Nanobody edits at a helix and strand of HypA

The site on hydrogenase maturation factor HypA from Ignavibacteriota posed a mixed chemical problem. A helix and a nearby strand presented nonpolar side chains among acidic and basic ones, so a binder had to cover hydrophobic surface without stripping water from charges it could not compensate. All structures and binding outcomes described here were computed predictions, not measurements.

Target sequence: MHELSVAQSIVEIIQQHVPRSEWERVAAVRLKIGAIAGVVPESLEFSFQAITAESTMSHARLEIESIPFRIHCHTCLTTAENEIGVAQCSSCGSTDTNIISGSELDVSEIEIADPEAVRP

Starting nanobody sequence: QVQLVESGGGLVRTGGSLRLSCAASGSLSSEVLTKWYRQAPGLQREWIATIGSKGRAIYASSVEGRFTGSRENEETVYLYLNNLEPEDTAVYYCEVRDIRRKRAYWGQGTQVTVSS

Predicted complex (target, then binder):
């Protein structure tokens, strides 16, 4: 299950960057997920909940930013969102392009809450 | 603005069953998670179930095997409470996270009381 493996990796990243004594204070984990990363955001959040639900990270939520598929055309010198997986420039038809975004699968921020501020 | 309404709570004897519902007053996206919590007087709120947009569900160990969640559609989820015990007495809340809209909604809760 691809999303389960990704969720496990996110937990490992948190554990690498956050001291164990502060894991229960993780409020949010901000992610960038590209259009061609092969990860369904709802399935990822479900899997993350499944592995953290009865742990010290149970308060953590995922906040997912979707990143569009974009290419840069070296002929036109433009960057634009393109049809998923199509690396041909829609303006001039050139195949001399680079993928600029769309494969992201990154943790961009881990939010740690003050215990007093988070508790109702 | 979407509002959630829990319903289906009530008074039931030990061993009894109830069906709770969580219904949204407006449209949600196709990517939603519905989470159920409960809170007994004087205790911290306890997560008990999560139901995905396609109906997959996970449960807290305290209720697994007795409670079953199901999704009718994006706006409506049920939680079937079976073999209820006095310890299940609590206010039951639903939370919906709309992943596409990046919004979370809570209901006001529905009371479940299990008598011995």
């Amino acid at each position: 299950m691809h999303e389960l493996s990704v969720a496990q990796s996110i937990v490992e990243i948190i554990q690498q960057h956050v001291p164990r004594s502060e894991w229960e204070r993780v409020a949010a984990v901000r992610l960038k997920i590209g259009a061609i990363a092969g990860v369904v955001p709802e399935s990822l959040e479900f899997s993350f909940q499944a592995i953290t639900a009865e742990s010290t990270m149970s308060h953590a939520r995922l906040e997912i930013e979707s990143i569009p598929f974009r290419i840069h055309c070296h002929t036109c010198l433009t960057t634009a969102e393109n049809e998923i997986g199509v690396a041909q420039c829609s303006s001039c038809g050139s195949t001399d392009t680079n993928i600029i975004s769309g494969s992201e699968l990154d943790v961009s921020e881990i939010e740690i809450a003050d215990p007093e501020a988070v508790r109702p | 603005q979407v509002q959630l309404v829990e319903s289906g709570g009530g008074l039931v004897r030990t061993g009894g069953s109830l069906r709770l519902s969580c219904a949204a007053s407006g449209s949600l996206s196709s990517e939603v998670l519905t989470k159920w919590y409960r809170q007994a007087p004087g205790l911290q709120r306890e997560w008990i179930a999560t139901i995905g947009s396609k109906g997959r569900a996970i449960y807290a160990s305290s209720v697994e095997g007795r409670f079953t969640g199901s999704r009718e559609n994006e706006e409506t989820v049920y939680l079937y409470l079976n073999n209820l015990e006095p310890e299940d007495t609590a206010v039951y809340y639903c939370e919906v996270r709309d992943i596409r809209r990046k919004r979370a909604y809570w209901g006001q809760g529905t009371q479940v009381t299990v008598s011995s």

Residues were numbered sequentially along each chain, not by an antibody scheme. Every edit was made in the binder, and each variant was compared with the baseline, the best design up to that point.

With p.Thr50Ala in CDR2, the binder was predicted to bind HypA less well. Thr50 had rested against target Phe46, and the variant could not be placed reliably. Alanine probably left part of that aromatic ring uncovered.

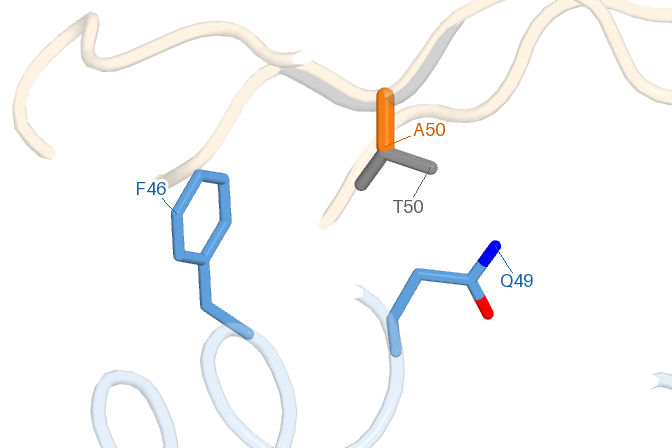
The p.Thr50Ala edit is overlaid on the baseline pose, with the old side chain gray, the new one orange, and target Phe46 and Gln49 blue. The close-ups each come from a single predicted structure, whose polar contacts are dashed; the discussion ignores those that don't recur across predictions.

The modelled interaction of the variant combining p.Glu31Ser and p.Arg56Glu lost strength against the baseline. Binder Glu31 in CDR1 had contacted target Glu42, and binder Arg56 in CDR2 had lain against target Phe46. No dependable pose emerged to show which edit was responsible.

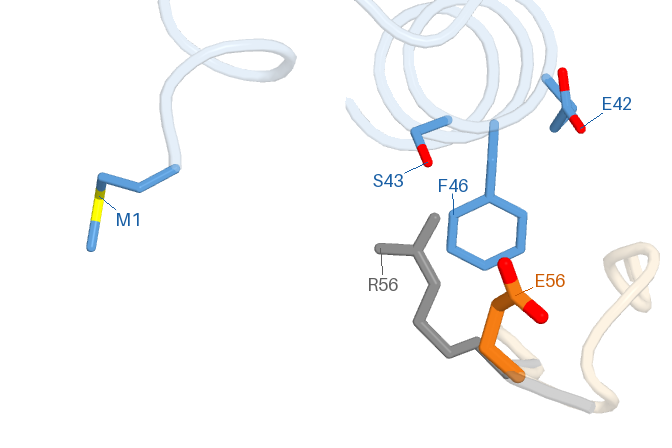
The p.Arg56Glu edit is shown with target Glu42, Ser43 and Phe46.

Applied together, p.Glu31Ser, p.Arg56Glu, p.Arg97Trp and p.Ala104Leu yielded a far tighter predicted binder, which became the baseline. In CDR3, Arg97 had formed a salt bridge with target Glu45 and a hydrogen bond to the target Leu62 backbone, but sat near the like charge of target Arg61. In a shifted pose, Trp97 hydrogen-bonded to target Glu45 and packed against Glu45, Arg61 and Glu63. Binder Leu104 also reached target Arg61, whereas alanine had made no steady contact. Binder Ser31 gained a hydrogen bond to target Glu42, and binder Glu56 lay against target Phe46.

Because the first two edits had been unfavorable on their own, the gain appeared to require one or both CDR3 edits. Uncharged, bulky side chains may have covered the target arginine without repelling it.

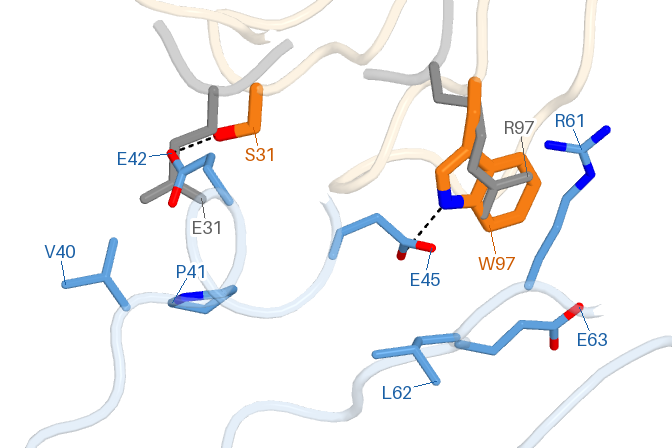
The p.Arg97Trp and p.Glu31Ser edits are shown with target Glu42, Glu45, Arg61 and Glu63.

According to the prediction, the variant with p.Leu33Ala in CDR1 and p.Gly52Val in CDR2 bound worse than the baseline. Leu33 had covered target Glu45, Phe46 and Gln49, while Gly52 had grazed Phe46. The nanobody adopted a different pose, in which both new residues only brushed target Leu105, and the valine also Val6 and Ser9. Lost leucine packing or crowding by valine could have displaced it.

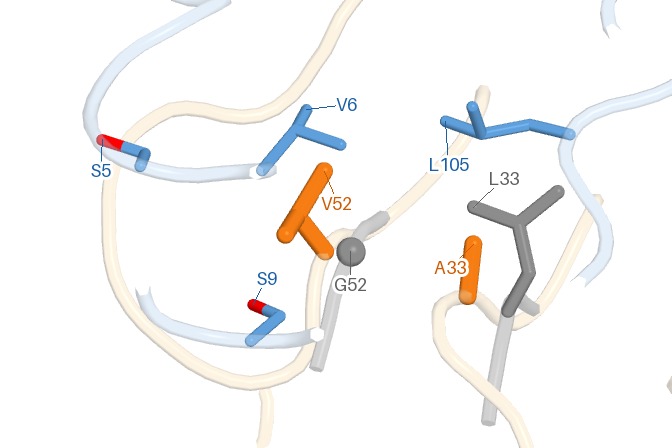
The p.Leu33Ala and p.Gly52Val edits appear near target Val6, Ser9 and Leu105, with the old binder overlaid on the new pose.

The binder bearing p.Ser31Phe was expected to hold the target far less well than the baseline. The edit removed the hydroxyl that bonded to target Glu42, and no reliable pose remained. A large nonpolar ring was probably a poor fit beside that carboxylate.

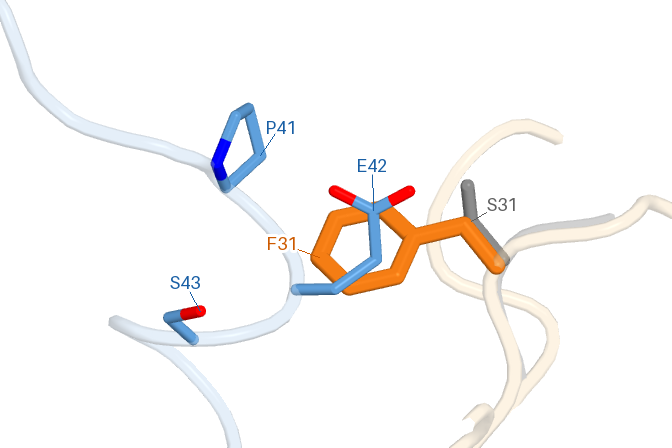
The p.Ser31Phe edit is overlaid on the baseline pose beside target Pro41, Glu42 and Ser43.

For p.Ser31Glu, p.Lys35Asn, p.Ile58Leu and p.Leu104Trp together, the computed outcome was strongly negative for binding. Binder Ser31 and Lys35 in CDR1 had hydrogen-bonded to target Glu42 and Gln49, respectively. Ile58 in CDR2 had covered target Phe46 and Ala50, and Leu104 had met target Arg61. Restoring an acid beside Glu42 may have contributed, but the pose was uncertain and the edits could not be separated.

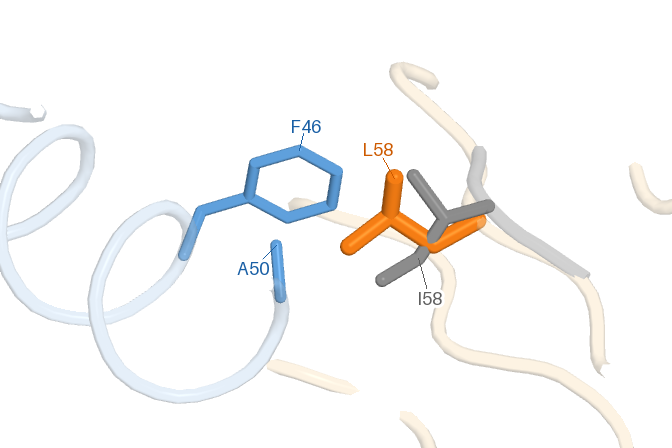
The p.Ile58Leu edit is overlaid on the baseline pose beside target Phe46 and Ala50.

With p.Lys54Tyr in CDR2, the binder was predicted to bind better, and the edit was carried forward. Lysine had made no lasting contact, whereas tyrosine packed against target Val40 and Glu42 and hydrogen-bonded to the latter. A ring tipped with a hydroxyl seemed well suited to a nonpolar side chain lying next to an acid.

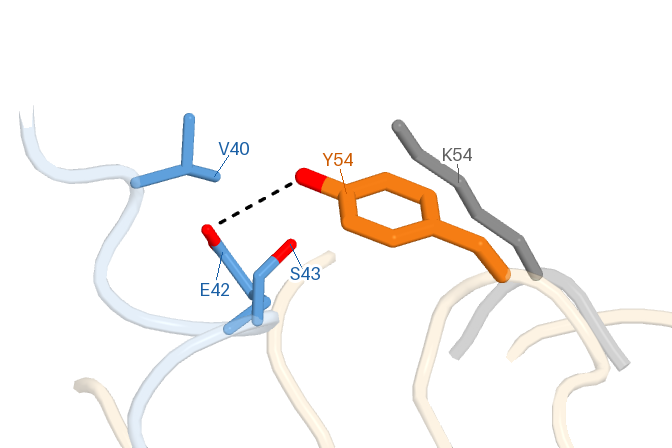
The p.Lys54Tyr edit is shown with target Val40, Glu42 and Ser43.

The modelled interaction of the p.Ile58Thr and p.Trp97Gly variant lost much strength against the new baseline. The old side chains had covered target Phe46 and Ala50 on the helix and Arg61 and Glu63 on the strand. In a different pose, Thr58 had no steady partner and Gly97 made a backbone hydrogen bond with target Val107. Removing nonpolar bulk from both patches likely undid the original fit.

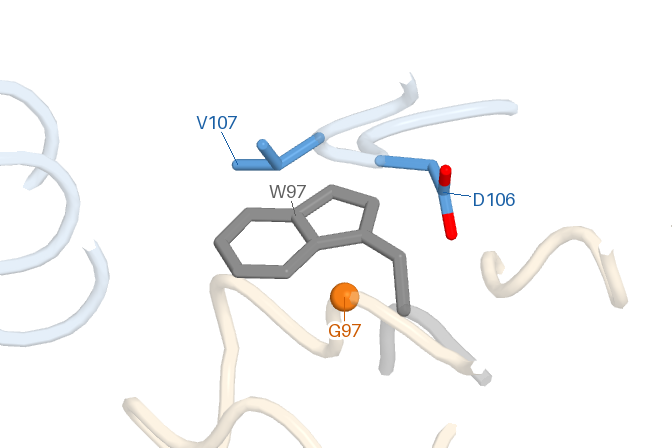
The p.Trp97Gly edit appears near target Asp106 and Val107, with the old binder overlaid on the new pose.

Introducing p.Ile58Phe and p.Glu95Trp yielded a far looser predicted binder. Ile58 had fitted against target Phe46 and Ala50, while Glu95 in CDR3 had only skimmed target Arg61 and Arg119. Either larger ring might have crowded the interface, although no trustworthy pose was available to confirm this.

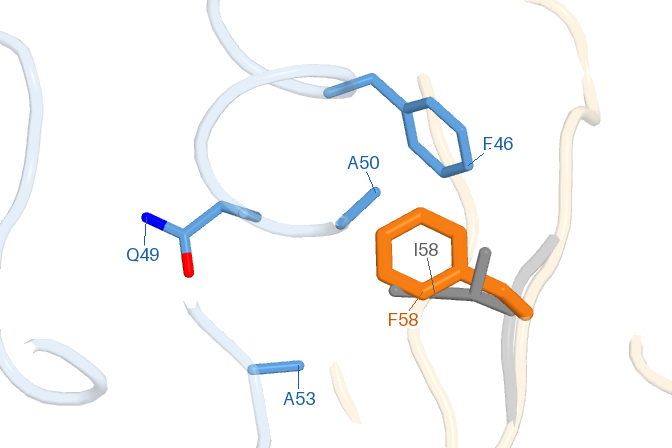
The p.Ile58Phe edit is overlaid on the baseline pose beside target Phe46, Gln49, Ala50 and Ala53.

According to the prediction, the p.Ile58Leu and p.Trp97Arg variant bound far worse than the baseline. Leu58 retained the contacts with target Phe46 and Ala50. Arg97, however, lost the tryptophan's contacts with target Glu45 and Glu63 and brought positive charge against target Arg61. Hydrogen bonds from binder Tyr54 to target Glu42 and from binder Lys102 to the target Ile64 backbone also disappeared. These changes pointed toward position 97 without excluding a cost from the leucine.

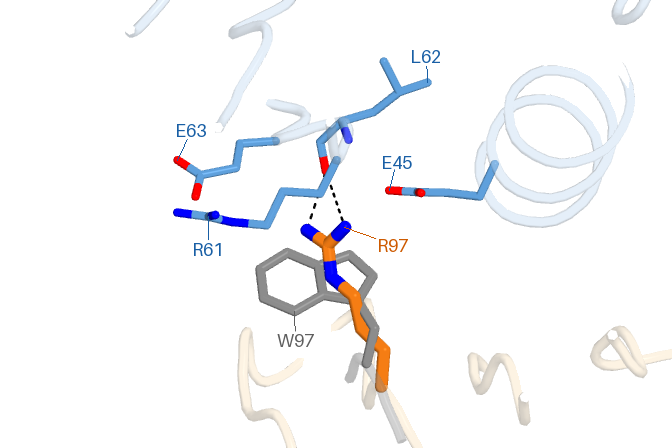
The p.Trp97Arg edit is shown with target Glu45, Arg61, Leu62 and Glu63.

The binder bearing p.Ser31Asn, p.Lys35Ser, p.Gly52Asn and p.Tyr54Phe was expected to adhere far less well than the baseline. Both hydroxyls that had bonded to target Glu42 were removed, as was the lysine that reached target Gln49, and position 52 gained bulk near target Phe46. Disrupted hydrogen bonding was a plausible cause, but the binding geometry was unresolved.

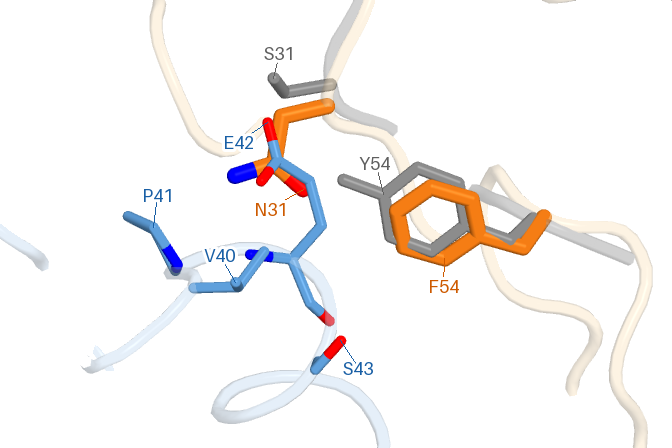
The p.Tyr54Phe and p.Ser31Asn edits are overlaid on the baseline pose beside target Val40 and Glu42.

For p.Leu33Asn with p.Ser53Asn, the computed effect on binding was strongly unfavorable. Leu33 had lain against target Phe46 and Gln49, and Ser53 in CDR2 against target Glu42. The variant had no reliable pose. A polar amide may have replaced leucine poorly beside the ring, or been too large at position 53.

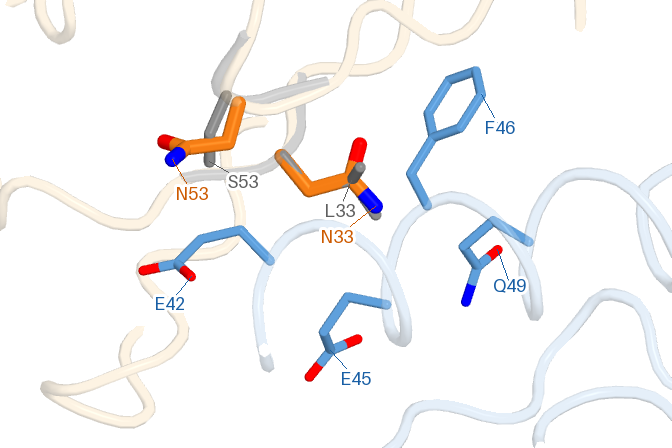
The p.Leu33Asn and p.Ser53Asn edits are overlaid on the baseline pose beside target Glu42, Phe46 and Gln49.

With p.Ile58Arg alone, the binder was predicted to bind far worse. It could not be positioned with confidence, and a long, charged side chain was presumably ill suited to the nonpolar patch that isoleucine had covered at target Phe46 and Ala50.

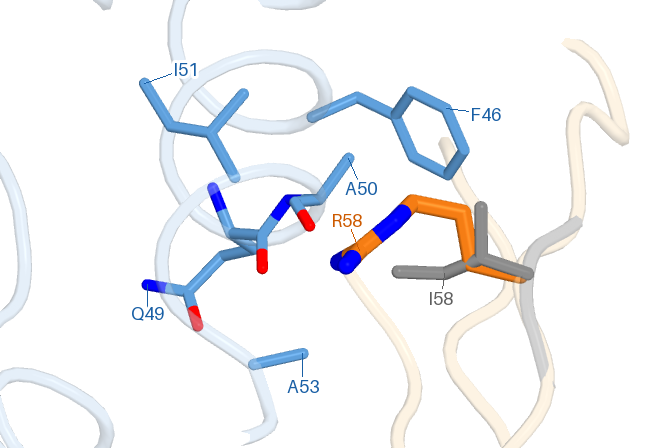
The p.Ile58Arg edit is overlaid on the baseline pose beside target Phe46, Ala50 and Ala53.

The modelled interaction of the variant carrying p.Tyr54Ala, p.Ile58Leu, p.Trp97Arg and p.Arg100Lys weakened greatly against the baseline. Arg100 in CDR3 had only grazed target Glu42. Losing the aromatic side chains that met target Val40, Glu42, Arg61 and Glu63 seemed the likelier cause, although no dependable pose supported that inference.

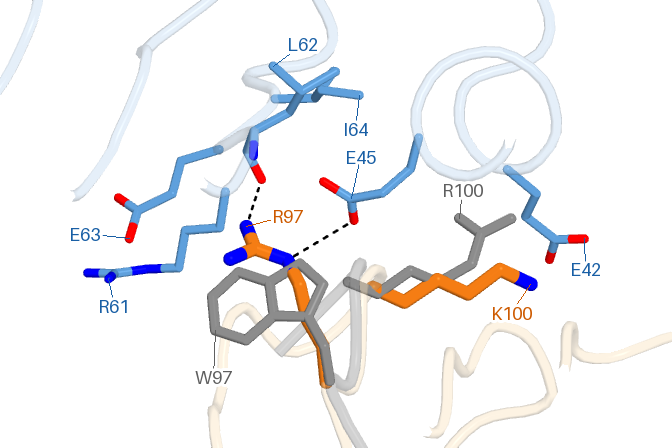
The p.Trp97Arg and p.Arg100Lys edits are shown with target Glu42, Glu45, Arg61 and Glu63.

Combining p.Ser31Asn and p.Leu33Glu yielded a much looser predicted binder, with no settled pose. Asparagine may not have reproduced the serine's bond to target Glu42. Glutamate would also have replaced the leucine against target Phe46 with a negative charge near target Glu42 and Glu45.

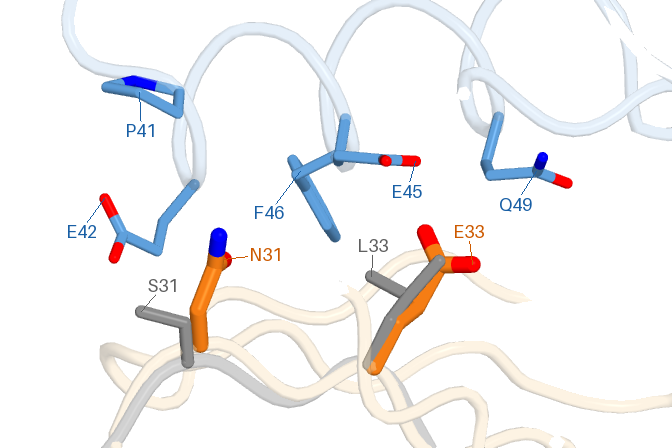
The p.Leu33Glu and p.Ser31Asn edits are overlaid on the baseline pose beside target Glu42, Glu45 and Phe46.

According to the prediction, the p.Ala57Thr and p.Arg100Met variant bound better than the baseline, and both edits were kept. Position 57 in CDR2 touched target Phe46 only lightly before and after, and Met100 lost the arginine's marginal contact with target Glu42. These contacts did not explain the gain.

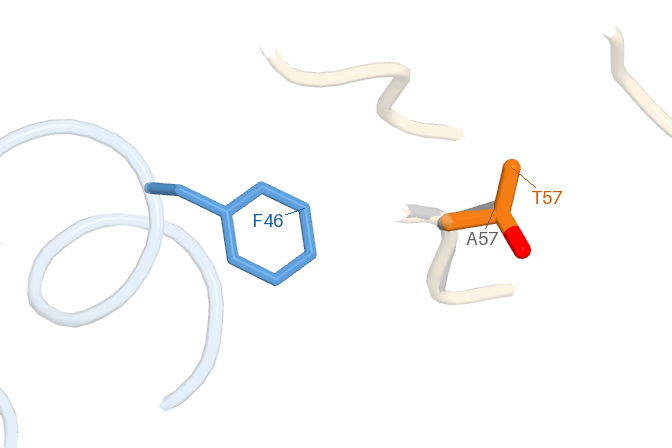
The p.Ala57Thr edit is shown with target Phe46.

The binder bearing p.Thr50Gln and p.Glu95Ser was expected to hold the target far less well than this baseline. Thr50 had packed against target Phe46 and Gln49, and Glu95 by then formed a salt bridge with target Arg61. The variant's pose was uncertain, but crowding by glutamine or loss of the charge pair could have accounted for the result.

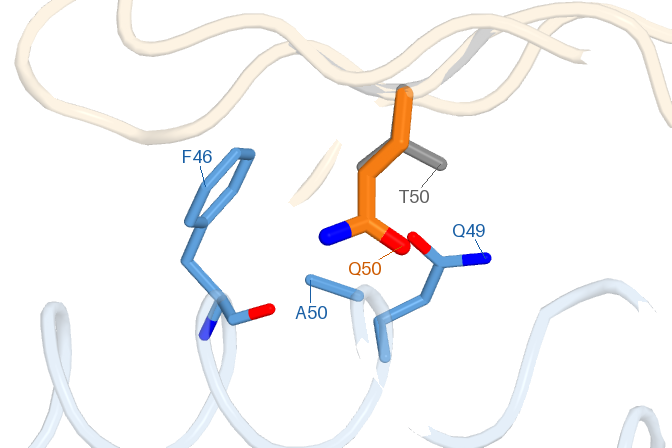
The p.Thr50Gln edit is overlaid on the baseline pose beside target Phe46, Gln49 and Ala50.

For p.Leu104Ile, the computed outcome was strongly negative for binding. Isoleucine still met target Arg61, binder Leu33 and Trp97 gained packing against target Glu45, and binder Lys35 no longer lay near the like charge of Arg61. However, the salt bridge from binder Glu95 to Arg61 was lost, along with the hydrogen bond from binder Lys102 to the target Ile64 backbone. Branching closer to the main chain may have disturbed these neighboring polar contacts.

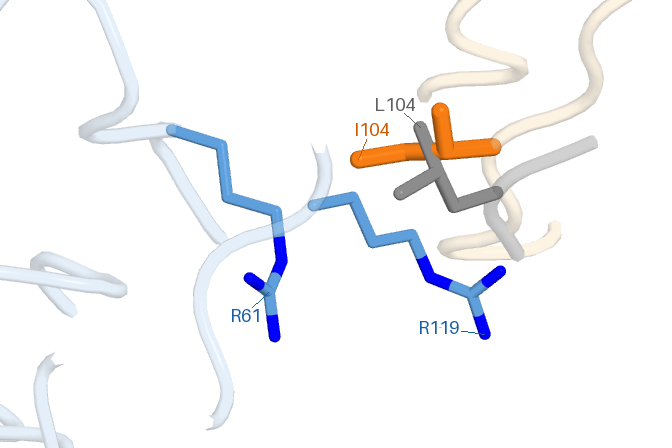
The p.Leu104Ile edit is shown with target Arg61 and Arg119.

The best design overall carried p.Glu31Ser, p.Lys54Tyr, p.Arg56Glu, p.Ala57Thr, p.Arg97Trp, p.Arg100Met and p.Ala104Leu. It was predicted to bind far better than the starting nanobody, with a confidently modelled interface.

Final sequence: QVQLVESGGGLVRTGGSLRLSCAASGSLSSSVLTKWYRQAPGLQREWIATIGSYGETIYASSVEGRFTGSRENEETVYLYLNNLEPEDTAVYYCEVWDIMRKRLYWGQGTQVTVSS

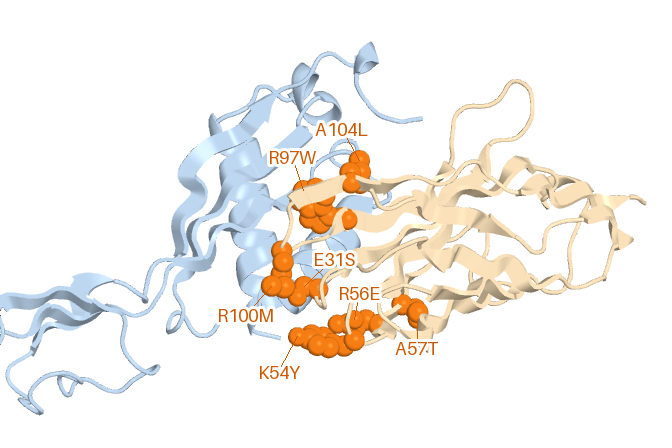
The whole final complex is shown with the target pale blue, the binder pale orange, and side chains that differ from the start as orange spheres.

On the target helix, the predictions favored moderately sized, uncharged side chains around Phe46, supplied by binder Leu33, Thr50 and Ile58. Beside target Glu42 they favored hydroxyl donors, a small one at binder Ser31 and an aromatic one at Tyr54 that also covered target Val40. Along the strand they favored binder Trp97 and Leu104 against target Arg61, supported by a salt bridge from binder Glu95 and a hydrogen bond from binder Lys102 to the target backbone. Single edits argued against alanine at binder position 50, phenylalanine at 31, arginine at 58 and even isoleucine at 104. Combined edits suggested, less directly, avoiding small or polar residues at 33 and glycine or a positive charge at 97.